Antibody Fv variants against ribosomal protein bS16

The target is bS16, a protein of the small subunit of the bacterial ribosome. The site considered here centres on a helix and the loop that follows it, with further residues from a neighbouring strand and the C-terminal region.

Target sequence: MLMIRLSRRGARKQPHYRIVVIEKDRARDGRSVEVVGTYNPRTNPGSIELKRERVEYWVSKGAQMSDRVKKLWDKTPAAPASVA

Starting Fv: VH: QVQLVQSGAEVKKPGSSVKVSCKASGGSFSYVIIHWVRQAPGQGLEWMGGIFPSDGTTDYNQRFKGRVTITADESTSTAYMELSSLRSEDTAVYYCARTKFSLFRKTYEDYWGQGTLVTVSS VL: DIVMTQTPLSLSVTPGQPASISCRSSQSVLNLFGIYMLHWYLQKPGQSPQLLIYFASNRFSGVPDRFSGSGSGTDFTLKISRVEAEDVGVYYCMQGFGGSDTFGQGTKLEIK

Computed backbone of the complex, before any changes:
Amino acid sequence: MLMIRLSRRGARKQPHYRIVVIEKDRARDGRSVEVVGTYNPRTNPGSIELKRERVEYWVSKGAQMSDRVKKLWDKTPAAPASVA
Amino acid sequence: QVQLVQSGAEVKKPGSSVKVSCKASGGSFSYVIIHWVRQAPGQGLEWMGGIFPSDGTTDYNQRFKGRVTITADESTSTAYMELSSLRSEDTAVYYCARTKFSLFRKTYEDYWGQGTLVTVSS
Amino acid sequence: DIVMTQTPLSLSVTPGQPASISCRSSQSVLNLFGIYMLHWYLQKPGQSPQLLIYFASNRFSGVPDRFSGSGSGTDFTLKISRVEAEDVGVYYCMQGFGGSDTFGQGTKLEIK
């Protein structure tokens, strides 16, 4: 099962997250397939960086989002910049 | 306007390899998927795999069991498909296709190459 | 792999009459954004495939409005309200959900 979730990076008092696509192996731990963004909650406002085309690809292939990632996704406007 | 131009027809012997090229003109390879689809004579369409040229991420049809290698060169806007250990059943027209879509905007770009006939005969 | 089953496999239509082609997927092709990753292609004689309908019901640029797509769950339909001579060819449904893309067997449309 493909899942898009936060992966904690950075120091314990300075959290910084990667937004990762992971494929869960039933026999072992999950493995990261691709990093599709970052989230820094310590900026004001919190900094969200998403590779929206990469996220849409994995969603098109059946990936799910954790509740936390879905909230971050909903806060990011659909960027039209690549369409011009 | 995007055009995909594929390399010419090839005749191959069983056990050999073939590498087909697909050159895009009139558009960038950024944020697109290049697919390879084949069609045996008188048969339907069969997806072989795809690549995101911008980072080289690939996805393959498991029915080919590692006989297919798809690559791309973003600087030349060219994608390649190599099929190894050829069999007579691999005789087909091989197409490349370029897609780009947005789920939110509900938009879709779709372009196909002209096809490349590969004949495998002893 | 998700199996795509088309019916009928062959269709002979008088010009000006409607045509309908069904496609059934062996499992869901609906993504978490509520979009069906289900598309329809036409391959005219001697040509490369061309997209007609994407995301189950959206007409591709330049496709006449006599073509429409519909469906939900695992059952999808392509309709041509009035068949014209230029519509001859083989129609394929295709799913882009899951690990491998797969096509239906194709439906050959002929004019009688």

Binder residues are marked HC (heavy chain) or LC (light chain), and residues without a chain label belong to the target. Numbering is sequential along each chain and follows no antibody scheme. All structures and effects on binding come from a model that predicts and assesses the complex, and none is measured. Each mutant is made from, and compared with, the working design, which is the best variant so far and initially the starting Fv.

The first mutant carries LC G99P in CDR-L3, where the glycine only grazes Lys61. Predicted binding is essentially unchanged, and the replacement is not kept. Proline makes the same marginal contact, which suggests that the loop tolerates a more rigid residue here without gaining from it.

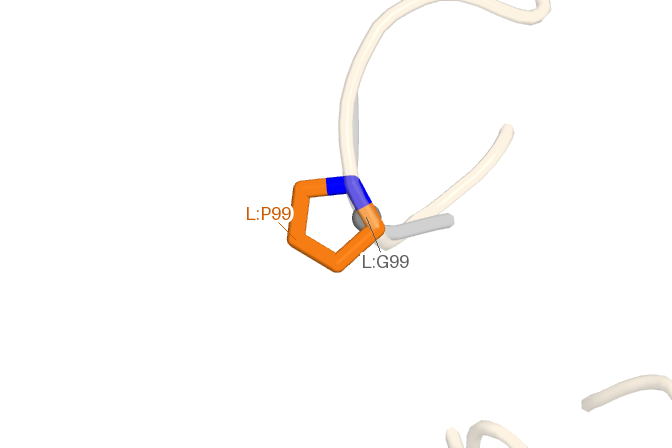
LC G99P, with the old residue in gray and the new in orange; target residues, blue in the close-ups, are too distant to be drawn here. In every panel, a dashed line is a polar contact in that particular model; the text counts only contacts that most of the models share.

LC G96D replaces another CDR-L3 glycine, one whose backbone hydrogen-bonds to Lys61. The modelled interface deteriorates sharply, so glycine stays. The mutant cannot be placed reliably on the target. Although aspartate might seem a good partner for lysine, a side chain here may crowd the loop or disturb the backbone shape that the hydrogen bond needs.

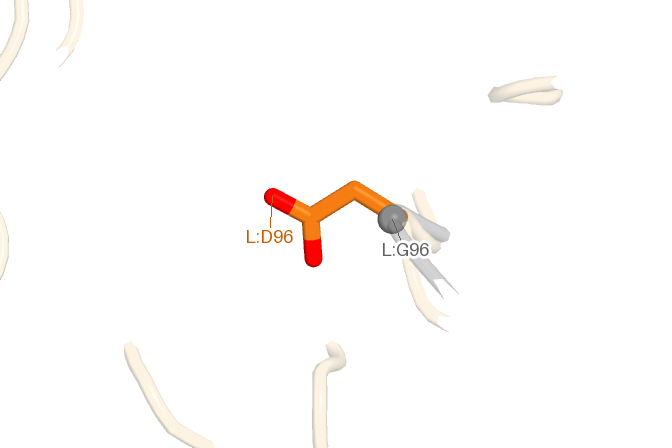
LC G96D, with no target residue near enough to be shown.

In CDR-H3, HC L103F replaces a leucine that lies against Glu56 and Val59 and forms a backbone hydrogen bond to Glu56. Predicted binding is much weaker, and the mutant is set aside. No dependable binding geometry emerges; the aromatic ring may be too bulky for this spot on the helix.

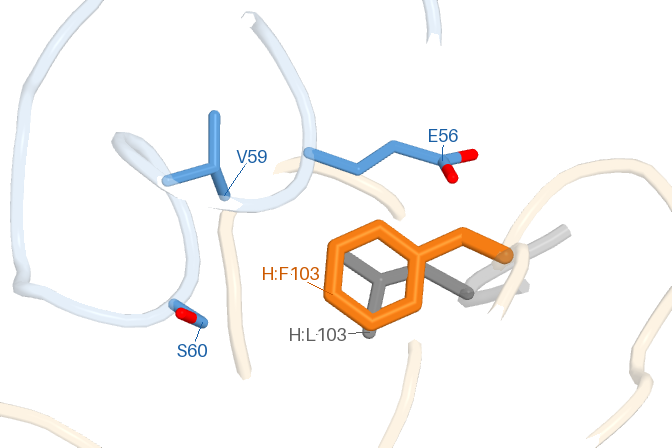
HC L103F beside target Glu56, Val59 and Ser60.

HC L103H puts histidine at the same contact with Glu56 and Val59. It is predicted to impair binding severely, and leucine is retained. The pose is again uncertain. Histidine is both planar and more polar, so it probably reproduces neither the shape nor the hydrophobic surface of leucine.

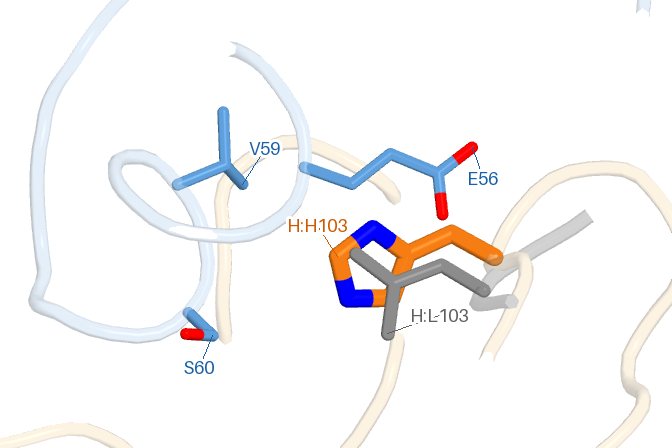
HC L103H beside target Glu56, Val59 and Ser60.

HC R105L removes a CDR-H3 arginine that hydrogen-bonds to the backbone of Ala79. The replacement is predicted to be harmless but brings no advantage, and arginine remains. Leucine has no persistent contact with the target, implying that this bond to the C-terminal region contributes little.

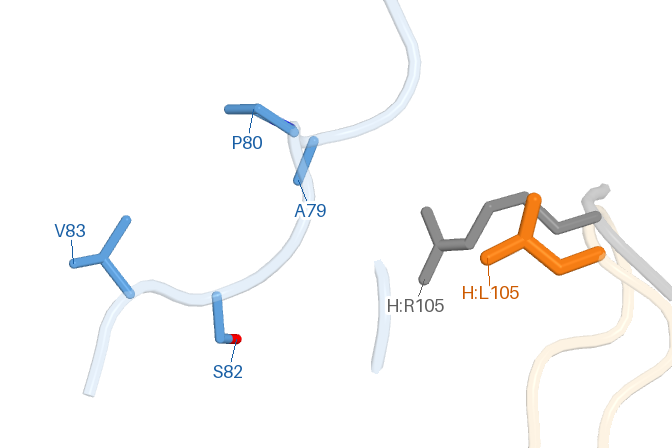
HC R105L with target Ala79, Pro80, Ser82 and Val83.

LC L32V shortens a CDR-L1 side chain that rests on Val59 and Gln64. The modelled interface is about as good as before, and the working design stands. Valine keeps both contacts and also touches Met65, while the bond from HC Arg105 to Ala79 is lost. Either aliphatic residue appears able to cover this patch.

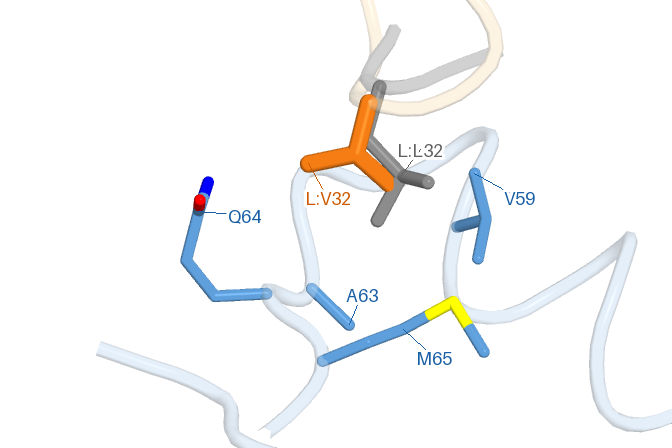
LC L32V with target Val59, Ala63, Gln64 and Met65.

HC T57L alters a CDR-H2 threonine in only glancing contact with Glu34 and Arg54. Predicted binding is stronger, and this mutant becomes the working design. Leucine lies against Trp58. The likely benefit is that a longer, nonpolar side chain reaches an aromatic surface that threonine leaves unused.

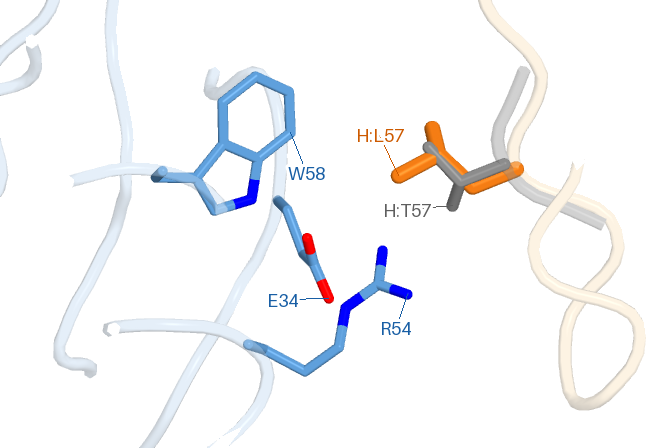
HC T57L with target Glu34, Arg54 and Trp58.

LC M37Q exchanges a CDR-L1 methionine touching Ser60 for a polar residue of similar length. Predicted binding stays about level, so methionine is kept. Glutamine still meets Ser60; elsewhere, HC Asp59 gains a hydrogen bond to Tyr57 and HC Phe101 a contact with Glu56. These additions bring no clear benefit, and the small, polar serine seems to accept either neighbour.

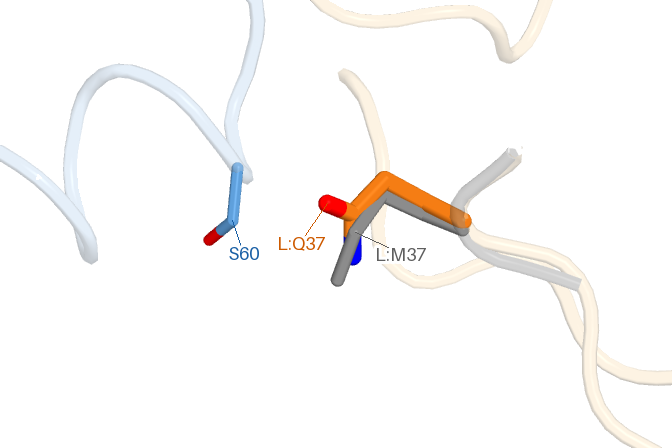
LC M37Q next to target Ser60.

HC D55N neutralises a CDR-H2 aspartate that forms a salt bridge with Arg54 and also sits near the negatively charged Glu34. The modelled interface improves, and the replacement joins HC T57L in the working design. Asparagine hydrogen-bonds to Glu34, while the salt bridge disappears, as does a backbone hydrogen bond from HC Phe104 to Glu56. Turning a repulsion into a hydrogen bond apparently outweighs both losses.

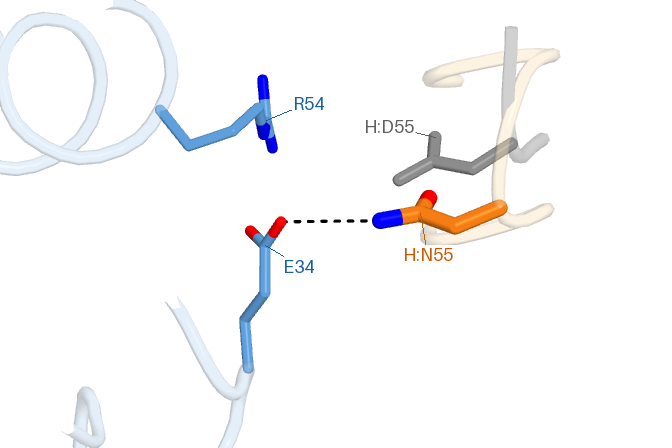
HC D55N with target Glu34 and Arg54.

HC L103I substitutes an isomer for the CDR-H3 leucine, which now touches Ser60 as well as Glu56 and Val59 and retains its backbone hydrogen bond. The replacement is predicted to be very harmful and is dropped. There is no reliable pose from which to read contacts. Because size and hydrophobicity are conserved, shape is the probable cause: isoleucine branches next to the backbone, which may disturb the loop's fit against the helix.

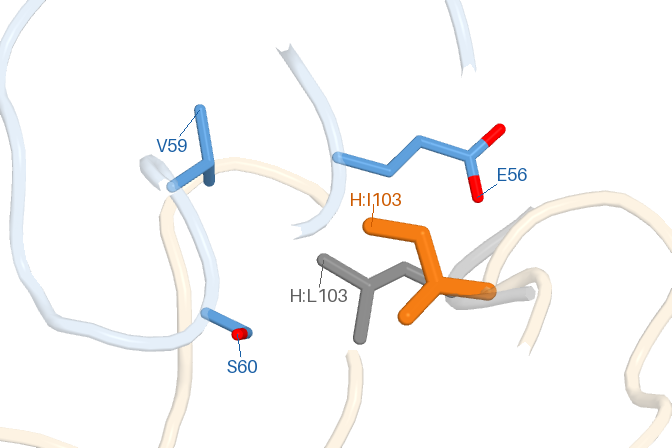
HC L103I beside target Glu56, Val59 and Ser60.

In CDR-L1, LC F33L replaces a phenylalanine that spans Val59, Met65 and Trp73. Predicted binding is weaker, and phenylalanine stays. Leucine reaches only Val59, and the adjacent LC Leu32 loses the contact with Met65 that it has in the working design. The smaller side chain seems unable to cover this hydrophobic patch.

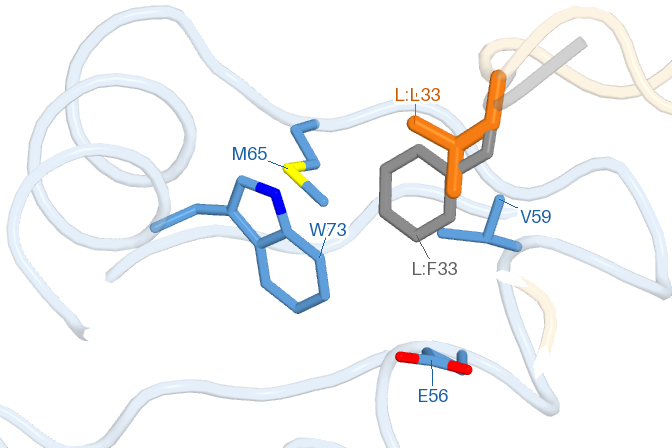
LC F33L with target Glu56, Val59, Met65 and Trp73.

LC F97V replaces the CDR-L3 phenylalanine lying over Lys61 and Gly62. The modelled interface deteriorates greatly, and the mutant is discarded. Its position on the target is too uncertain to assign contacts. A broad ring plausibly suits the exposed backbone around a glycine, which the short, branched valine would cover poorly.

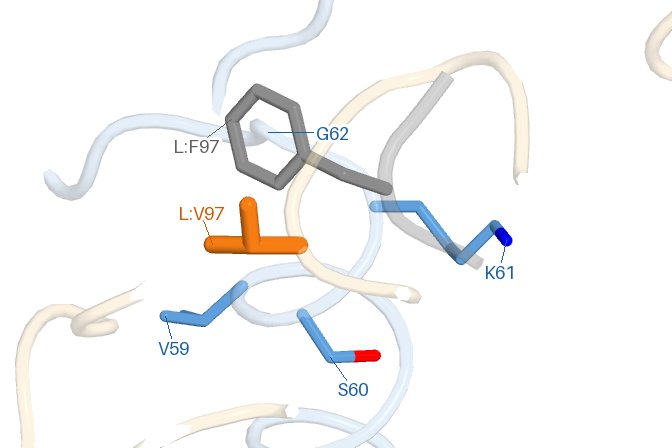
LC F97V with target Val59, Ser60, Lys61 and Gly62.

LC F33M places a long, flexible side chain where phenylalanine meets Val59, Met65 and Trp73. This is predicted to impair binding substantially and is not carried forward. Like leucine, methionine touches only Val59, and LC Leu32 again parts from Met65; LC Phe97 also loses contact with Lys61. Together, the two replacements suggest that hydrophobicity alone is insufficient and that the patch needs the breadth and rigidity of a ring.

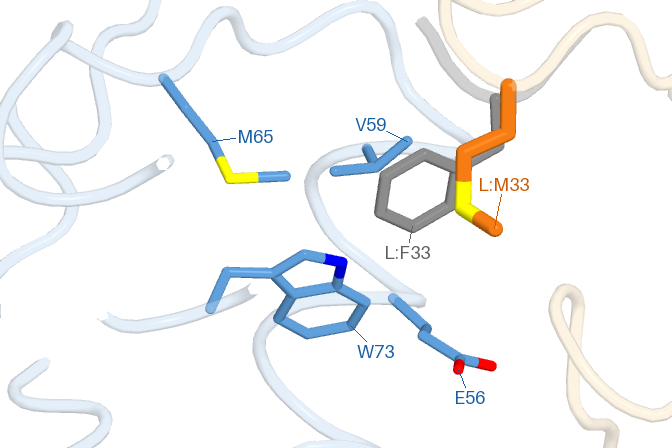
LC F33M with target Glu56, Val59, Met65 and Trp73.

LC F97Y adds a hydroxyl to the ring covering Lys61 and Gly62. There is little change in predicted binding, and the working design keeps phenylalanine. Tyrosine preserves both contacts. Set beside the valine mutant, this points to the aromatic ring as the important feature.

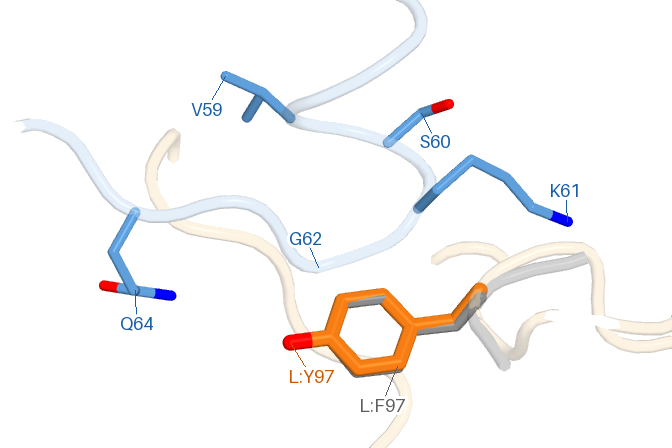
LC F97Y with target Val59, Ser60, Lys61, Gly62 and Gln64.

LC D101E lengthens the CDR-L3 acid that forms a salt bridge with Lys61. The replacement is predicted to be neutral and is not adopted. Glutamate maintains the bridge, although HC Tyr31 no longer touches Glu53. The flexible lysine can probably pair with a carboxylate at either reach.

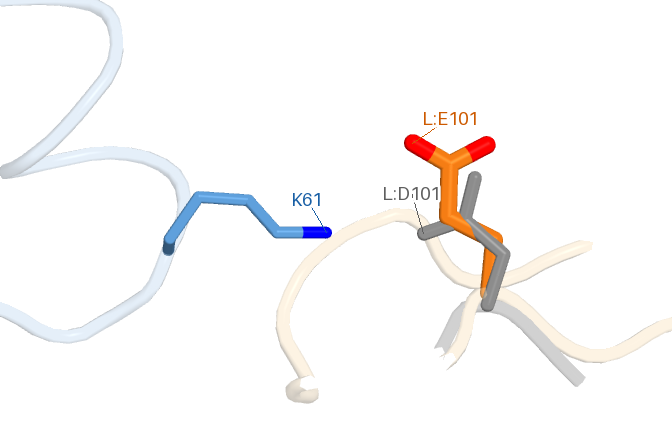
LC D101E next to target Lys61.

HC I33R introduces a positive charge into CDR-H1, in place of an isoleucine resting on Tyr57. It is predicted to improve binding and enters the working design. The contacts do not explain this result: arginine gives up the packing against Tyr57 and lies near Lys61, whose like charge would ordinarily be unfavourable.

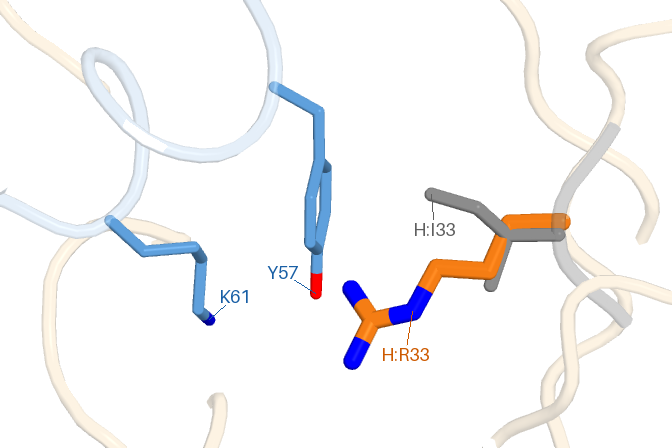
HC I33R with target Tyr57 and Lys61.

HC L103S puts a small polar residue in place of the leucine that contacts Glu56, Val59 and Ser60. Predicted binding is far weaker, so leucine remains. Serine hydrogen-bonds to Glu56 but supplies none of the former packing. Elsewhere, HC Phe101 gains contact with Tyr57, and HC Phe104 and LC Phe33 with Glu56, whereas HC Arg105 leaves Ala81, LC Asn31 leaves Val59 and LC Leu32 leaves Met65. Such widespread changes suggest that the leucine helps seat both chains on the target.

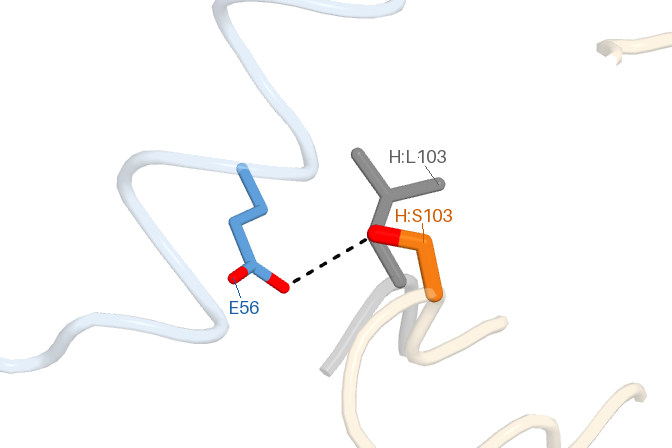
HC L103S near target Glu56, with the old binder superimposed on the new pose.

The best design overall combines HC T57L, HC D55N and HC I33R with the starting LC. Its predicted binding is much stronger than that of the starting Fv, although confidence in the modelled interface is only moderate.

Final Fv: VH: QVQLVQSGAEVKKPGSSVKVSCKASGGSFSYVRIHWVRQAPGQGLEWMGGIFPSNGLTDYNQRFKGRVTITADESTSTAYMELSSLRSEDTAVYYCARTKFSLFRKTYEDYWGQGTLVTVSS VL: DIVMTQTPLSLSVTPGQPASISCRSSQSVLNLFGIYMLHWYLQKPGQSPQLLIYFASNRFSGVPDRFSGSGSGTDFTLKISRVEAEDVGVYYCMQGFGGSDTFGQGTKLEIK

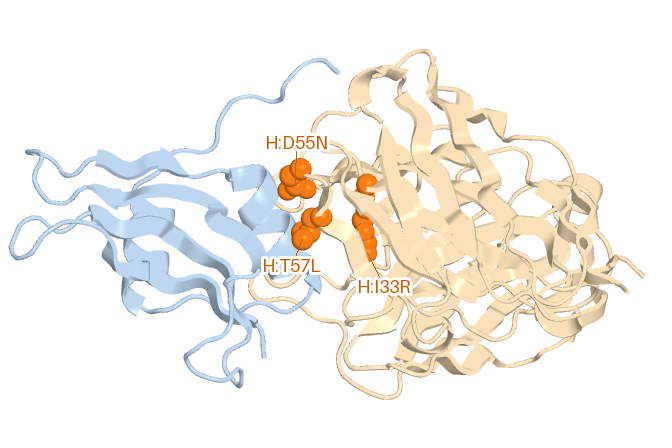
The whole final complex, with the target in pale blue, the binder in pale orange and the side chains that differ from the start as orange spheres.

Against this target, the predictions favour closely fitted nonpolar side chains along the helix and the loop after it. HC position 103 needs leucine over Glu56, Val59 and Ser60, with phenylalanine, histidine, serine and even isoleucine all strongly disfavoured. LC position 33 prefers phenylalanine to leucine or methionine across Val59, Met65 and Trp73, and LC position 97 takes phenylalanine or tyrosine, but not valine, over Lys61 and Gly62. Lys61 is also held by the backbones of LC Gly96 and LC Gly98 and by either acid at LC position 101; an added acid at LC position 96 is best avoided.

In CDR-H2, the predictions favour leucine at HC position 57 to reach Trp58 and a neutral amide at HC position 55 in place of a negative charge beside Glu34. They also prefer arginine at HC position 33, for reasons that remain unclear. HC position 105 and LC positions 32, 37 and 99 tolerate the one replacement tried at each, and so appear to leave more freedom.